The target is the Prs ADP-ribosylating antitoxin from Sphingobium sp., or possibly one domain of it.

Target sequence: MSELETGARKAQGKGTPPFAYKALYRASPVDRIGVIKKGVAASDLKRFIAALHVDQKVMFDALNLKTATVNKKAANNQPLSTEDSERVLGLAKLVGQLEDMVEESGETDGFDAPEWLSSWLRQPLPALGGVNPIDLLDTMEGQAVVSRALAQIQSGAFA

Starting minibinder: EPMNLKRPMKTFIKLMRKLGSKASPIIIRLGQTPLAMARQVAAEDGADEEEEELIEELERLLREAQ

Computed backbone of the complex, before any changes:
Amino acid sequence: MSELETGARKAQGKGTPPFAYKALYRASPVDRIGVIKKGVAASDLKRFIAALHVDQKVMFDALNLKTATVNKKAANNQPLSTEDSERVLGLAKLVGQLEDMVEESGETDGFDAPEWLSSWLRQPLPALGGVNPIDLLDTMEGQAVVSRALAQIQSGAFA
Amino acid sequence: EPMNLKRPMKTFIKLMRKLGSKASPIIIRLGQTPLAMARQVAAEDGADEEEEELIEELERLLREAQ
Repeated sequence: MSELETGARKAQGKGTPPFAYKALYRASPVDRIGVIKKGVAASDLKRFIAALHVDQKVMFDALNLKTATVNKKAANNQPLSTEDSERVLGLAKLVGQLEDMVEESGETDGFDAPEWLSSWLRQPLPALGGVNPIDLLDTMEGQAVVSRALAQIQSGAFA
Repeated sequence: EPMNLKRPMKTFIKLMRKLGSKASPIIIRLGQTPLAMARQVAAEDGADEEEEELIEELERLLREAQ
């Protein structure tokens, strides 16, 4: 719990990630629930989206977030709602899943997981019937489907 | 607006140059994503000279690593 919260605070510099992605992915479900219920700081969300190198509106739409609401909460140092935080942290968890996959393969220095994932999310995938994974991020069921598709890369489904 | 694929290609080219023959099968597979997307955009919308050079270099690096 404390490490997950410390990681979120630690993500204030450009070179420091906004969330501890891999720790979030590896955390127990109970620890993740605690972070979700505490809520994601709206400013941390904005730094996270910046790390994805995708237009902010594209990602806010993908996560069913209202730009005006996020901006207002960021200006007032307020967290997102529990529901919005769950979707945001679910995406951060997908980044952590990718980091974990790459770490298990060996040399990882120089791999940019947020950047890679955001590109992959916008690619139509045959395994999803040609759906872009980014279109499935607005529900937790959709995020579970995306997680399974991501895991298929590790098994060599494209090789 | 068009997806900016130059950045992820440049990042992966830098990674592939660093790793060379040490690149794992997972890293090589992950490199196929920006390459495939860039090829698709180029086929649909065209590519500028820099995009074409990045596509060729990434393809070469991934092929040589395998």

The site on the target was largely helical, with hydrophobic residues such as Leu98, Val102, Phe111, Trp116 and Ile153. It also included an acidic loop carrying Glu107 and Asp109, and a polar stretch with Glu115, Ser119, Arg122 and Gln123. The binder's first helix ran from target Glu115 to the acidic loop, while its second covered much of the hydrophobic surface. All structures and binding changes described here were computed, with none measured.

Each design was made from the best one so far, called the parent. The first, R7H+I26M+L30V, was predicted to bind far more weakly than the starting binder and was dropped. In the parent, Arg7 had a salt bridge to target Glu115 and a hydrogen bond to target His53, Ile26 touched target Gln154, and Leu30 sat among target Leu98, Phe111, Trp116 and Ile153. The mutant could not be placed reliably on the target, and the loss could not be assigned to any one mutation.

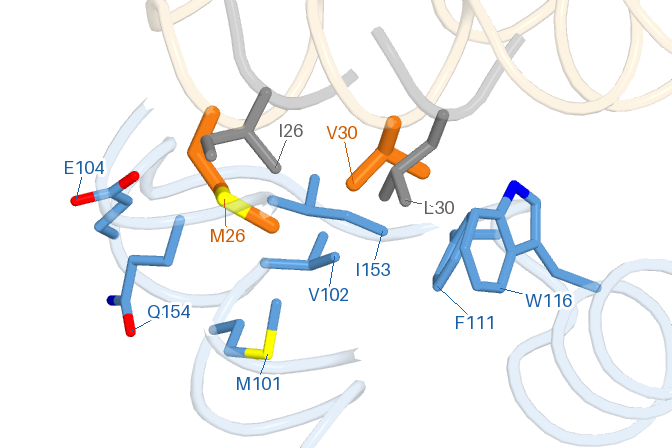
L30V and I26M near target Val102, Phe111, Trp116 and Gln154, with old side chains in gray, new ones in orange and target residues in blue. Each close-up shows one of several predicted models, with close polar atoms joined by dashes; only those that persist from model to model count as bonds in the text.

I26L was predicted to bind far more tightly. At the start of the second helix, isoleucine had reached only target Gln154, whereas leucine lay against target Met101, Val102, Ser105 and Ile153. Binder Thr33 also gained a backbone hydrogen bond to target Gln123. Leucine is the same size as isoleucine but branches farther from the backbone, which probably suited this mostly nonpolar patch. This design became the parent.

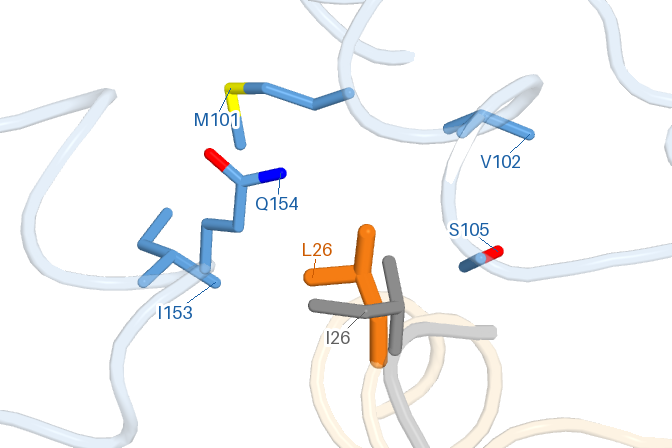
I26L beside target Met101, Val102, Ser105, Ile153 and Gln154.

V41E was predicted to be neutral and was not kept. Neither side chain at this position, farther along the second helix, held a steady contact with the target. Binder Arg7 lost its salt bridge and hydrogen bond with no apparent cost.

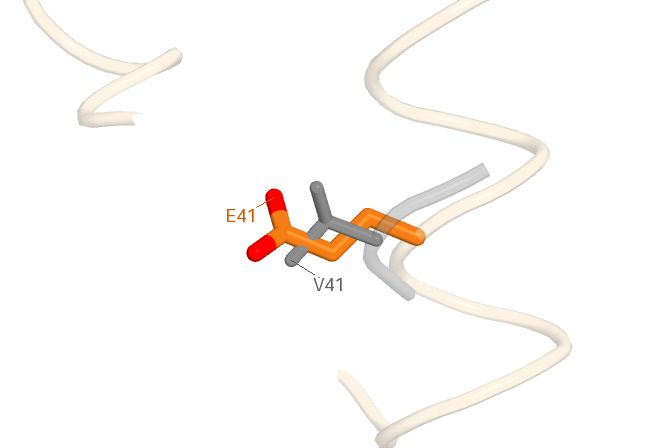
V41E, with no target residue near enough to be drawn.

With K18I, predicted binding was far weaker, so the parent stayed. Binder Lys18, on the first helix, had formed a salt bridge with target Asp109, and isoleucine made no lasting contact in its place. A short hydrocarbon cannot pair with a carboxylate, which suggests that the acidic loop favored a long, positive side chain.

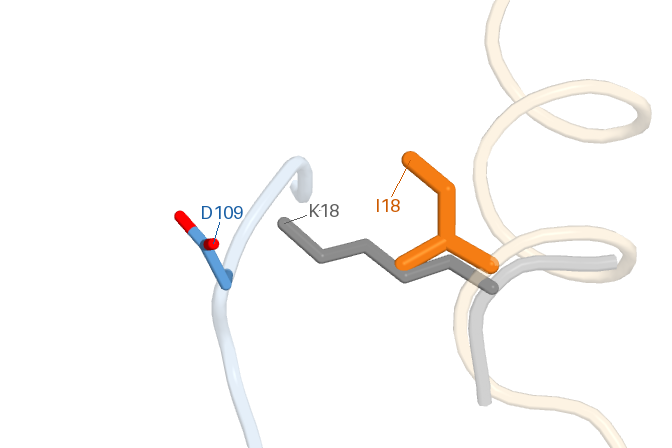
K18I opposite target Asp109.

K18R+P34L+V41E was predicted to be beneficial, and all three mutations were carried forward. Arg18 exchanged lysine's salt bridge with target Asp109 for one with target Glu107, while hydrogen bonding to the Asp109 backbone. Leu34, like the proline before it, only grazed target Trp116, and Glu41 now hydrogen bonded to target Gln123. Arginine's ability to engage several acceptors is a plausible reason for the gain, but so is removing a proline from a helix, and neither was tested alone.

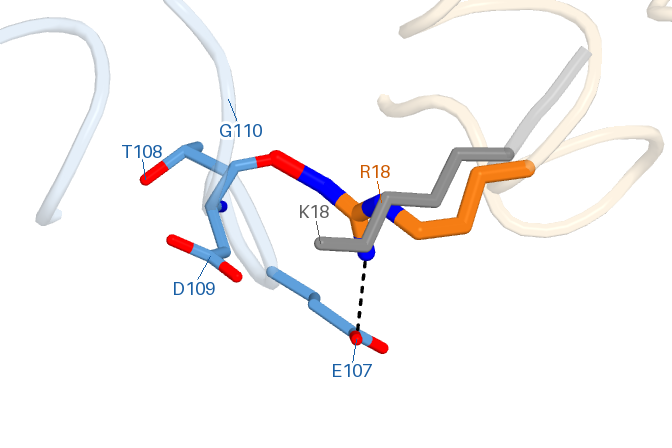
K18R along the target loop from Glu107 to Gly110.

M3V+T33E+E59D left predicted binding about the same and was set aside. In the binder's N-terminal loop, Val3 kept methionine's contact with target Arg122 but lost target Gln123. Glu33 rested on target Trp116 as threonine had, and position 59, on the third helix, had no steady target contact either way.

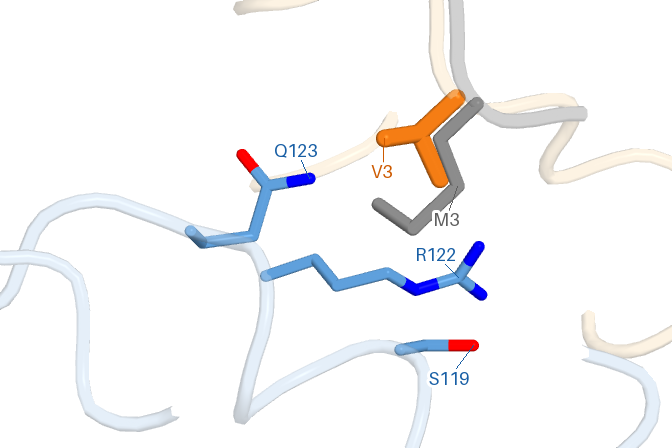
M3V near target Ser119, Arg122 and Gln123.

E1G+M3V+R39Q was also predicted to be neutral, leaving the parent in place. Binder positions 1 and 39 had no stable partner on the target before or after, and the shorter Val3 again reached only target Arg122.

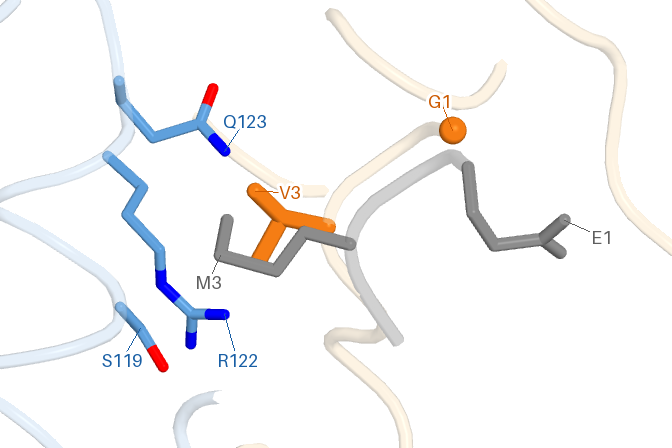
M3V and E1G, with target Ser119, Arg122 and Gln123.

For M3V+T33E+Q40H, the prediction was again no real change, and nothing was kept. Glu33 touched target Trp120 as well as Trp116, Val3 behaved as before, and His40 brushed target Gln123 and Pro124 as lightly as glutamine had. Binder position 33 thus seemed to tolerate a charge despite its aromatic neighbors.

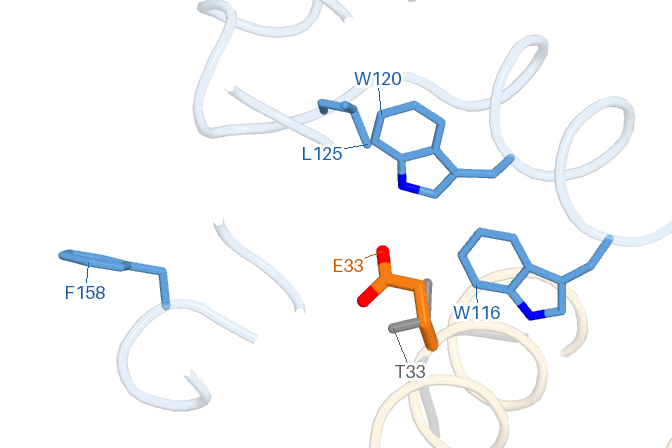
T33E among target Trp116, Trp120, Leu125 and Phe158.

M3V alone was predicted to be neutral and was not adopted. Valine retained target Arg122 and gave up target Gln123, so methionine's extra reach appeared to be worth little.

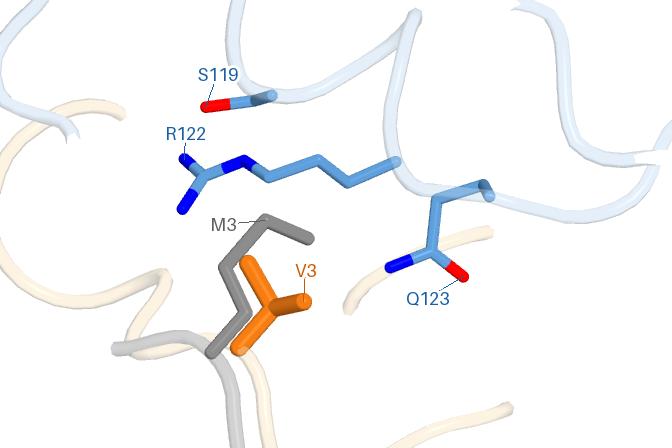
M3V facing target Ser119, Arg122 and Gln123.

L19H was predicted to bind about as tightly as the parent, which was retained. Leu19, late in the first helix, had leaned on target Glu107. Histidine added a contact with target Thr108 and a hydrogen bond to the backbone of target Asp109. However, binder Arg18 lost its own bond to that backbone and formed a salt bridge with Asp109, so the interactions may simply have been redistributed.

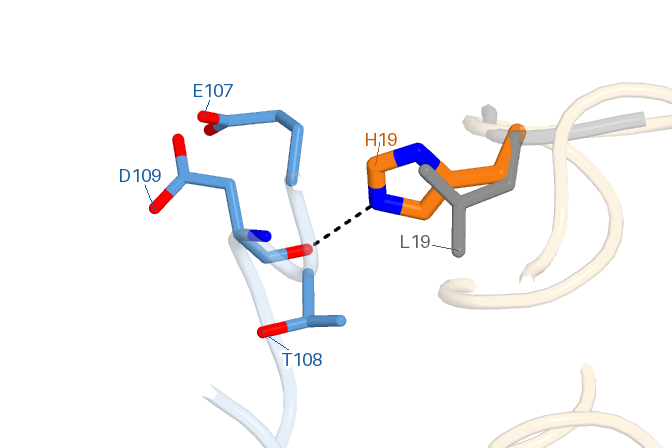
L19H next to target Glu107, Thr108 and Asp109.

M37I was predicted to be slightly beneficial and joined the parent. On the second helix, Met37 had touched target Ser119, Trp120 and Gln123, while isoleucine touched only Gln123. The contacts do not explain this small gain, although a less flexible side chain may cost less to hold in place.

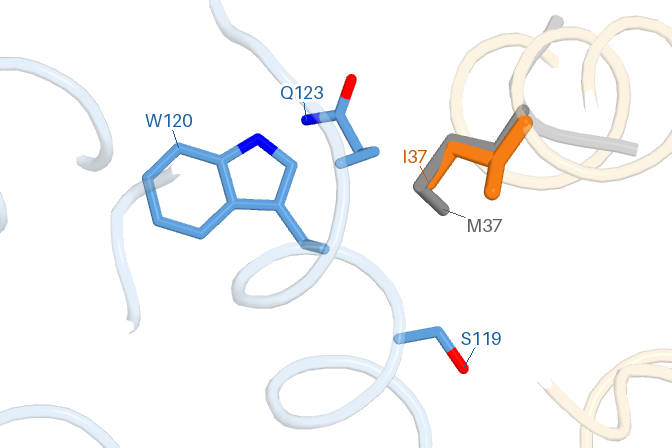
M37I near target Ser119, Trp120 and Gln123.

E1Q+L15F+L26I came out neutral in the prediction and was passed over. Phe15 kept leucine's contacts with target Gly110 and Phe111 and extended to target Glu107 and Asp109. Ile26 held on to target Met101, Ile153 and Gln154 but lost Val102 and Ser105. Binder position 1 remained unengaged.

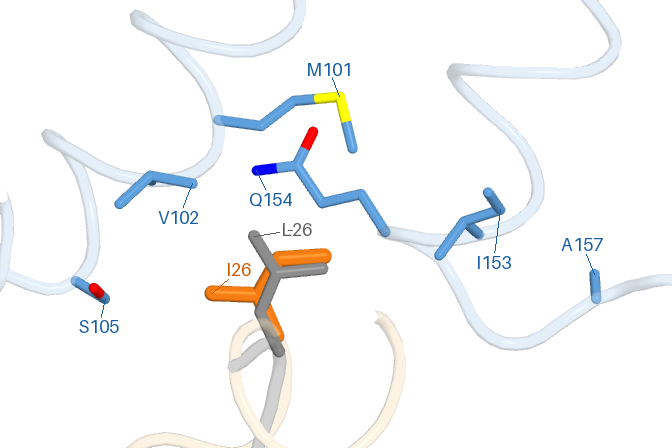
L26I with target Met101, Val102, Ser105, Ile153 and Gln154.

L26I by itself was likewise predicted to be neutral, and leucine stayed. That was surprising, since it reversed a mutation with a large predicted benefit. Here, though, Ile26 reached target Met101 and Ile153 as well as Gln154, its only partner in the starting binder. The intervening mutations may have let isoleucine sit better, a reminder that a substitution's value can depend on its background.

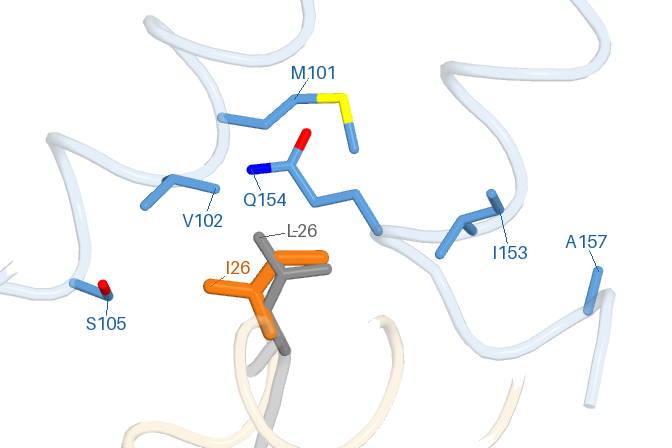
L26I amid target Met101, Val102, Ser105, Ile153 and Gln154.

P8T was predicted to be deleterious and was rejected. Pro8, early in the first helix, had rested against target Glu115. Threonine hydrogen bonded to the backbone of that residue and to target Ser119, and also touched target Trp116. Meanwhile, binder Met3 lost target Ser119 and Arg122, and binder Leu26 lost target Ile153. Proline's rigid ring may have helped position the binder in a way that the added hydrogen bonds could not replace.

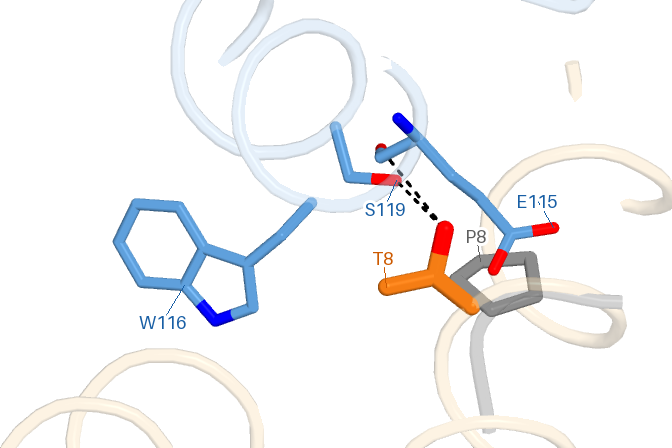
P8T beside target Glu115, Trp116 and Ser119.

M3V+L26R+I37M was predicted to bind more weakly and was discarded. Arg26 made a salt bridge with target Glu104 and a hydrogen bond to the backbone of target Met101, but gave up leucine's contacts with target Val102, Ser105 and Ile153. Val3 lost target Ser119, and Met37 regained target Trp120. Poorer nonpolar packing at position 26 is a likely contributor, though undoing M37I may have cost a little too.

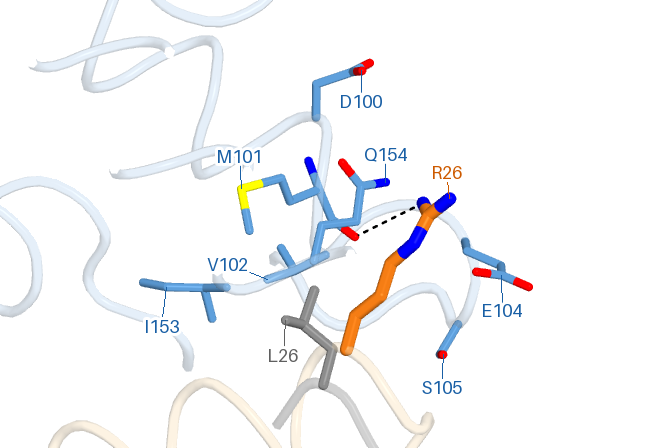
L26R near target Met101, Val102, Glu104, Ile153 and Gln154.

The single mutation L26K was predicted to be strongly deleterious, and the parent was unchanged. Like arginine, lysine paired with target Glu104 and bonded to the Met101 backbone while leaving Val102, Ser105 and Ile153. Binder Ser24 also lost its hydrogen bond to target Ser105. A new salt bridge was apparently a poor trade for covering the hydrophobic patch.

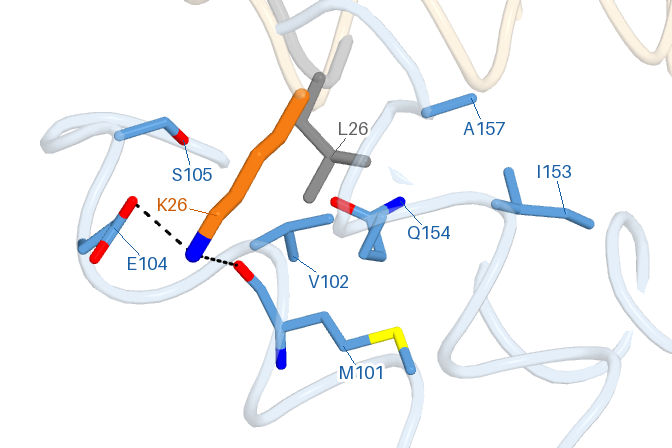
L26K with target Met101, Val102, Glu104, Ser105 and Gln154.

Weaker binding was predicted for M3V+S21K+L26I, which was not kept. Val3 lost target Ser119, Ile26 lost target Val102, and binder position 21, in the loop between the first two helices, made no steady contact as either serine or lysine. M3V and L26I had each been neutral alone, so suspicion falls on S21K or on the combination. The contacts do not settle it.

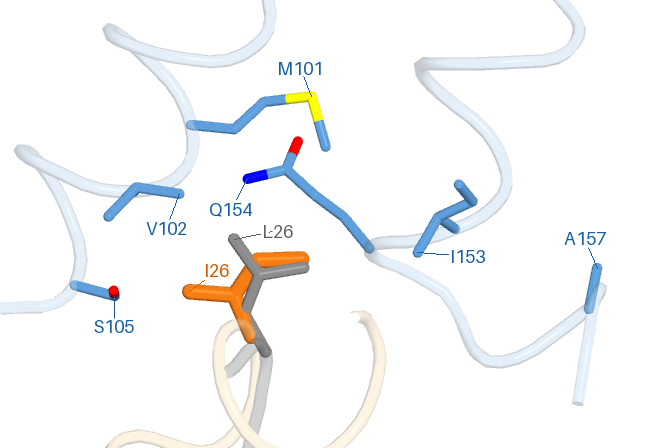
L26I beside target Met101, Val102, Ser105, Ile153 and Gln154.

L30V was predicted to bind more weakly, so Leu30 remained. Valine preserved the contacts with target Phe111 and Trp116, including the backbone hydrogen bond to Trp116, but no longer reached target Leu98 or Ile153. Binder Phe12 also lost target Trp116, and binder Leu26 lost target Val102. Being one carbon smaller, valine probably underfilled the pocket and loosened the packing around it.

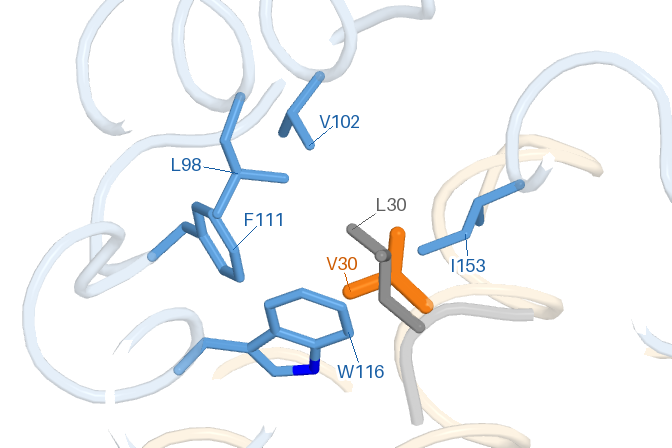
L30V among target Leu98, Val102, Phe111, Trp116 and Ile153.

M3V, now on the parent containing Ile37, was predicted to make no real difference and was left out. Methionine had lain against target Ser119 and Arg122, whereas valine only skimmed Arg122, again suggesting that these contacts contributed little.

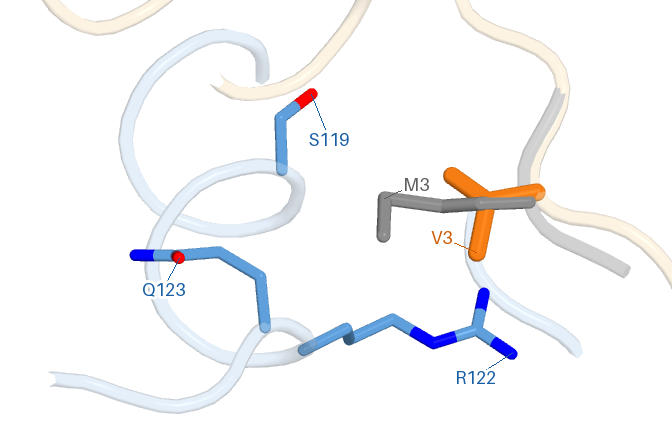
M3V alongside target Ser119, Arg122 and Gln123.

The best design overall carried K18R+I26L+P34L+M37I+V41E. It was predicted to bind far more tightly than the starting binder, and its interface was modelled with confidence.

Final sequence: EPMNLKRPMKTFIKLMRRLGSKASPLIIRLGQTLLAIARQEAAEDGADEEEEELIEELERLLREAQ

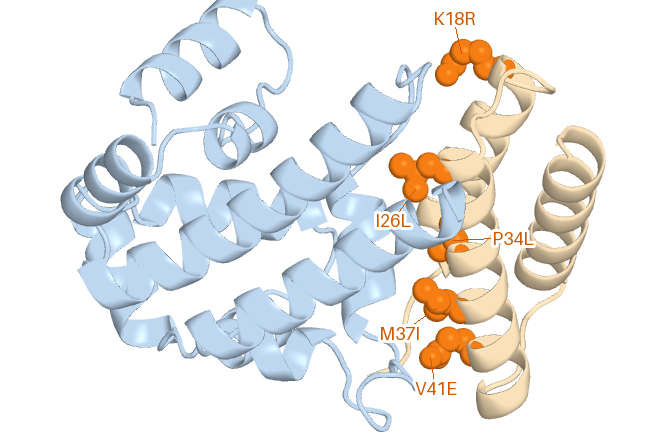
The whole final complex, with the target in pale blue, the binder in pale orange and side chains that differ from the start as orange spheres.

Against this target, the predictions favored well-fitted aliphatic side chains on the binder's second helix. Leu30 spanned target Leu98, Phe111, Trp116 and Ile153, and Leu26 covered the adjoining patch around target Met101 and Val102, although isoleucine served about as well at 26 in a later parent. Binder Phe12, Leu15 and Ile27 surrounded this core, and isoleucine was slightly preferred to methionine at 37.

On the first helix, the predictions favored proline at 8 and lysine or arginine at 18, facing the acidic loop. Arg18's contacts varied between models, however, and were not steady in the final one. Binder position 3 tolerated valine, and position 19 tolerated histidine. The changes to avoid were shortening Leu30 to valine, putting a positive charge at 26, replacing the charge at 18 with isoleucine, and swapping Pro8 for threonine. At positions 8 and 26, new polar bonds that came with lost packing left predicted binding weaker.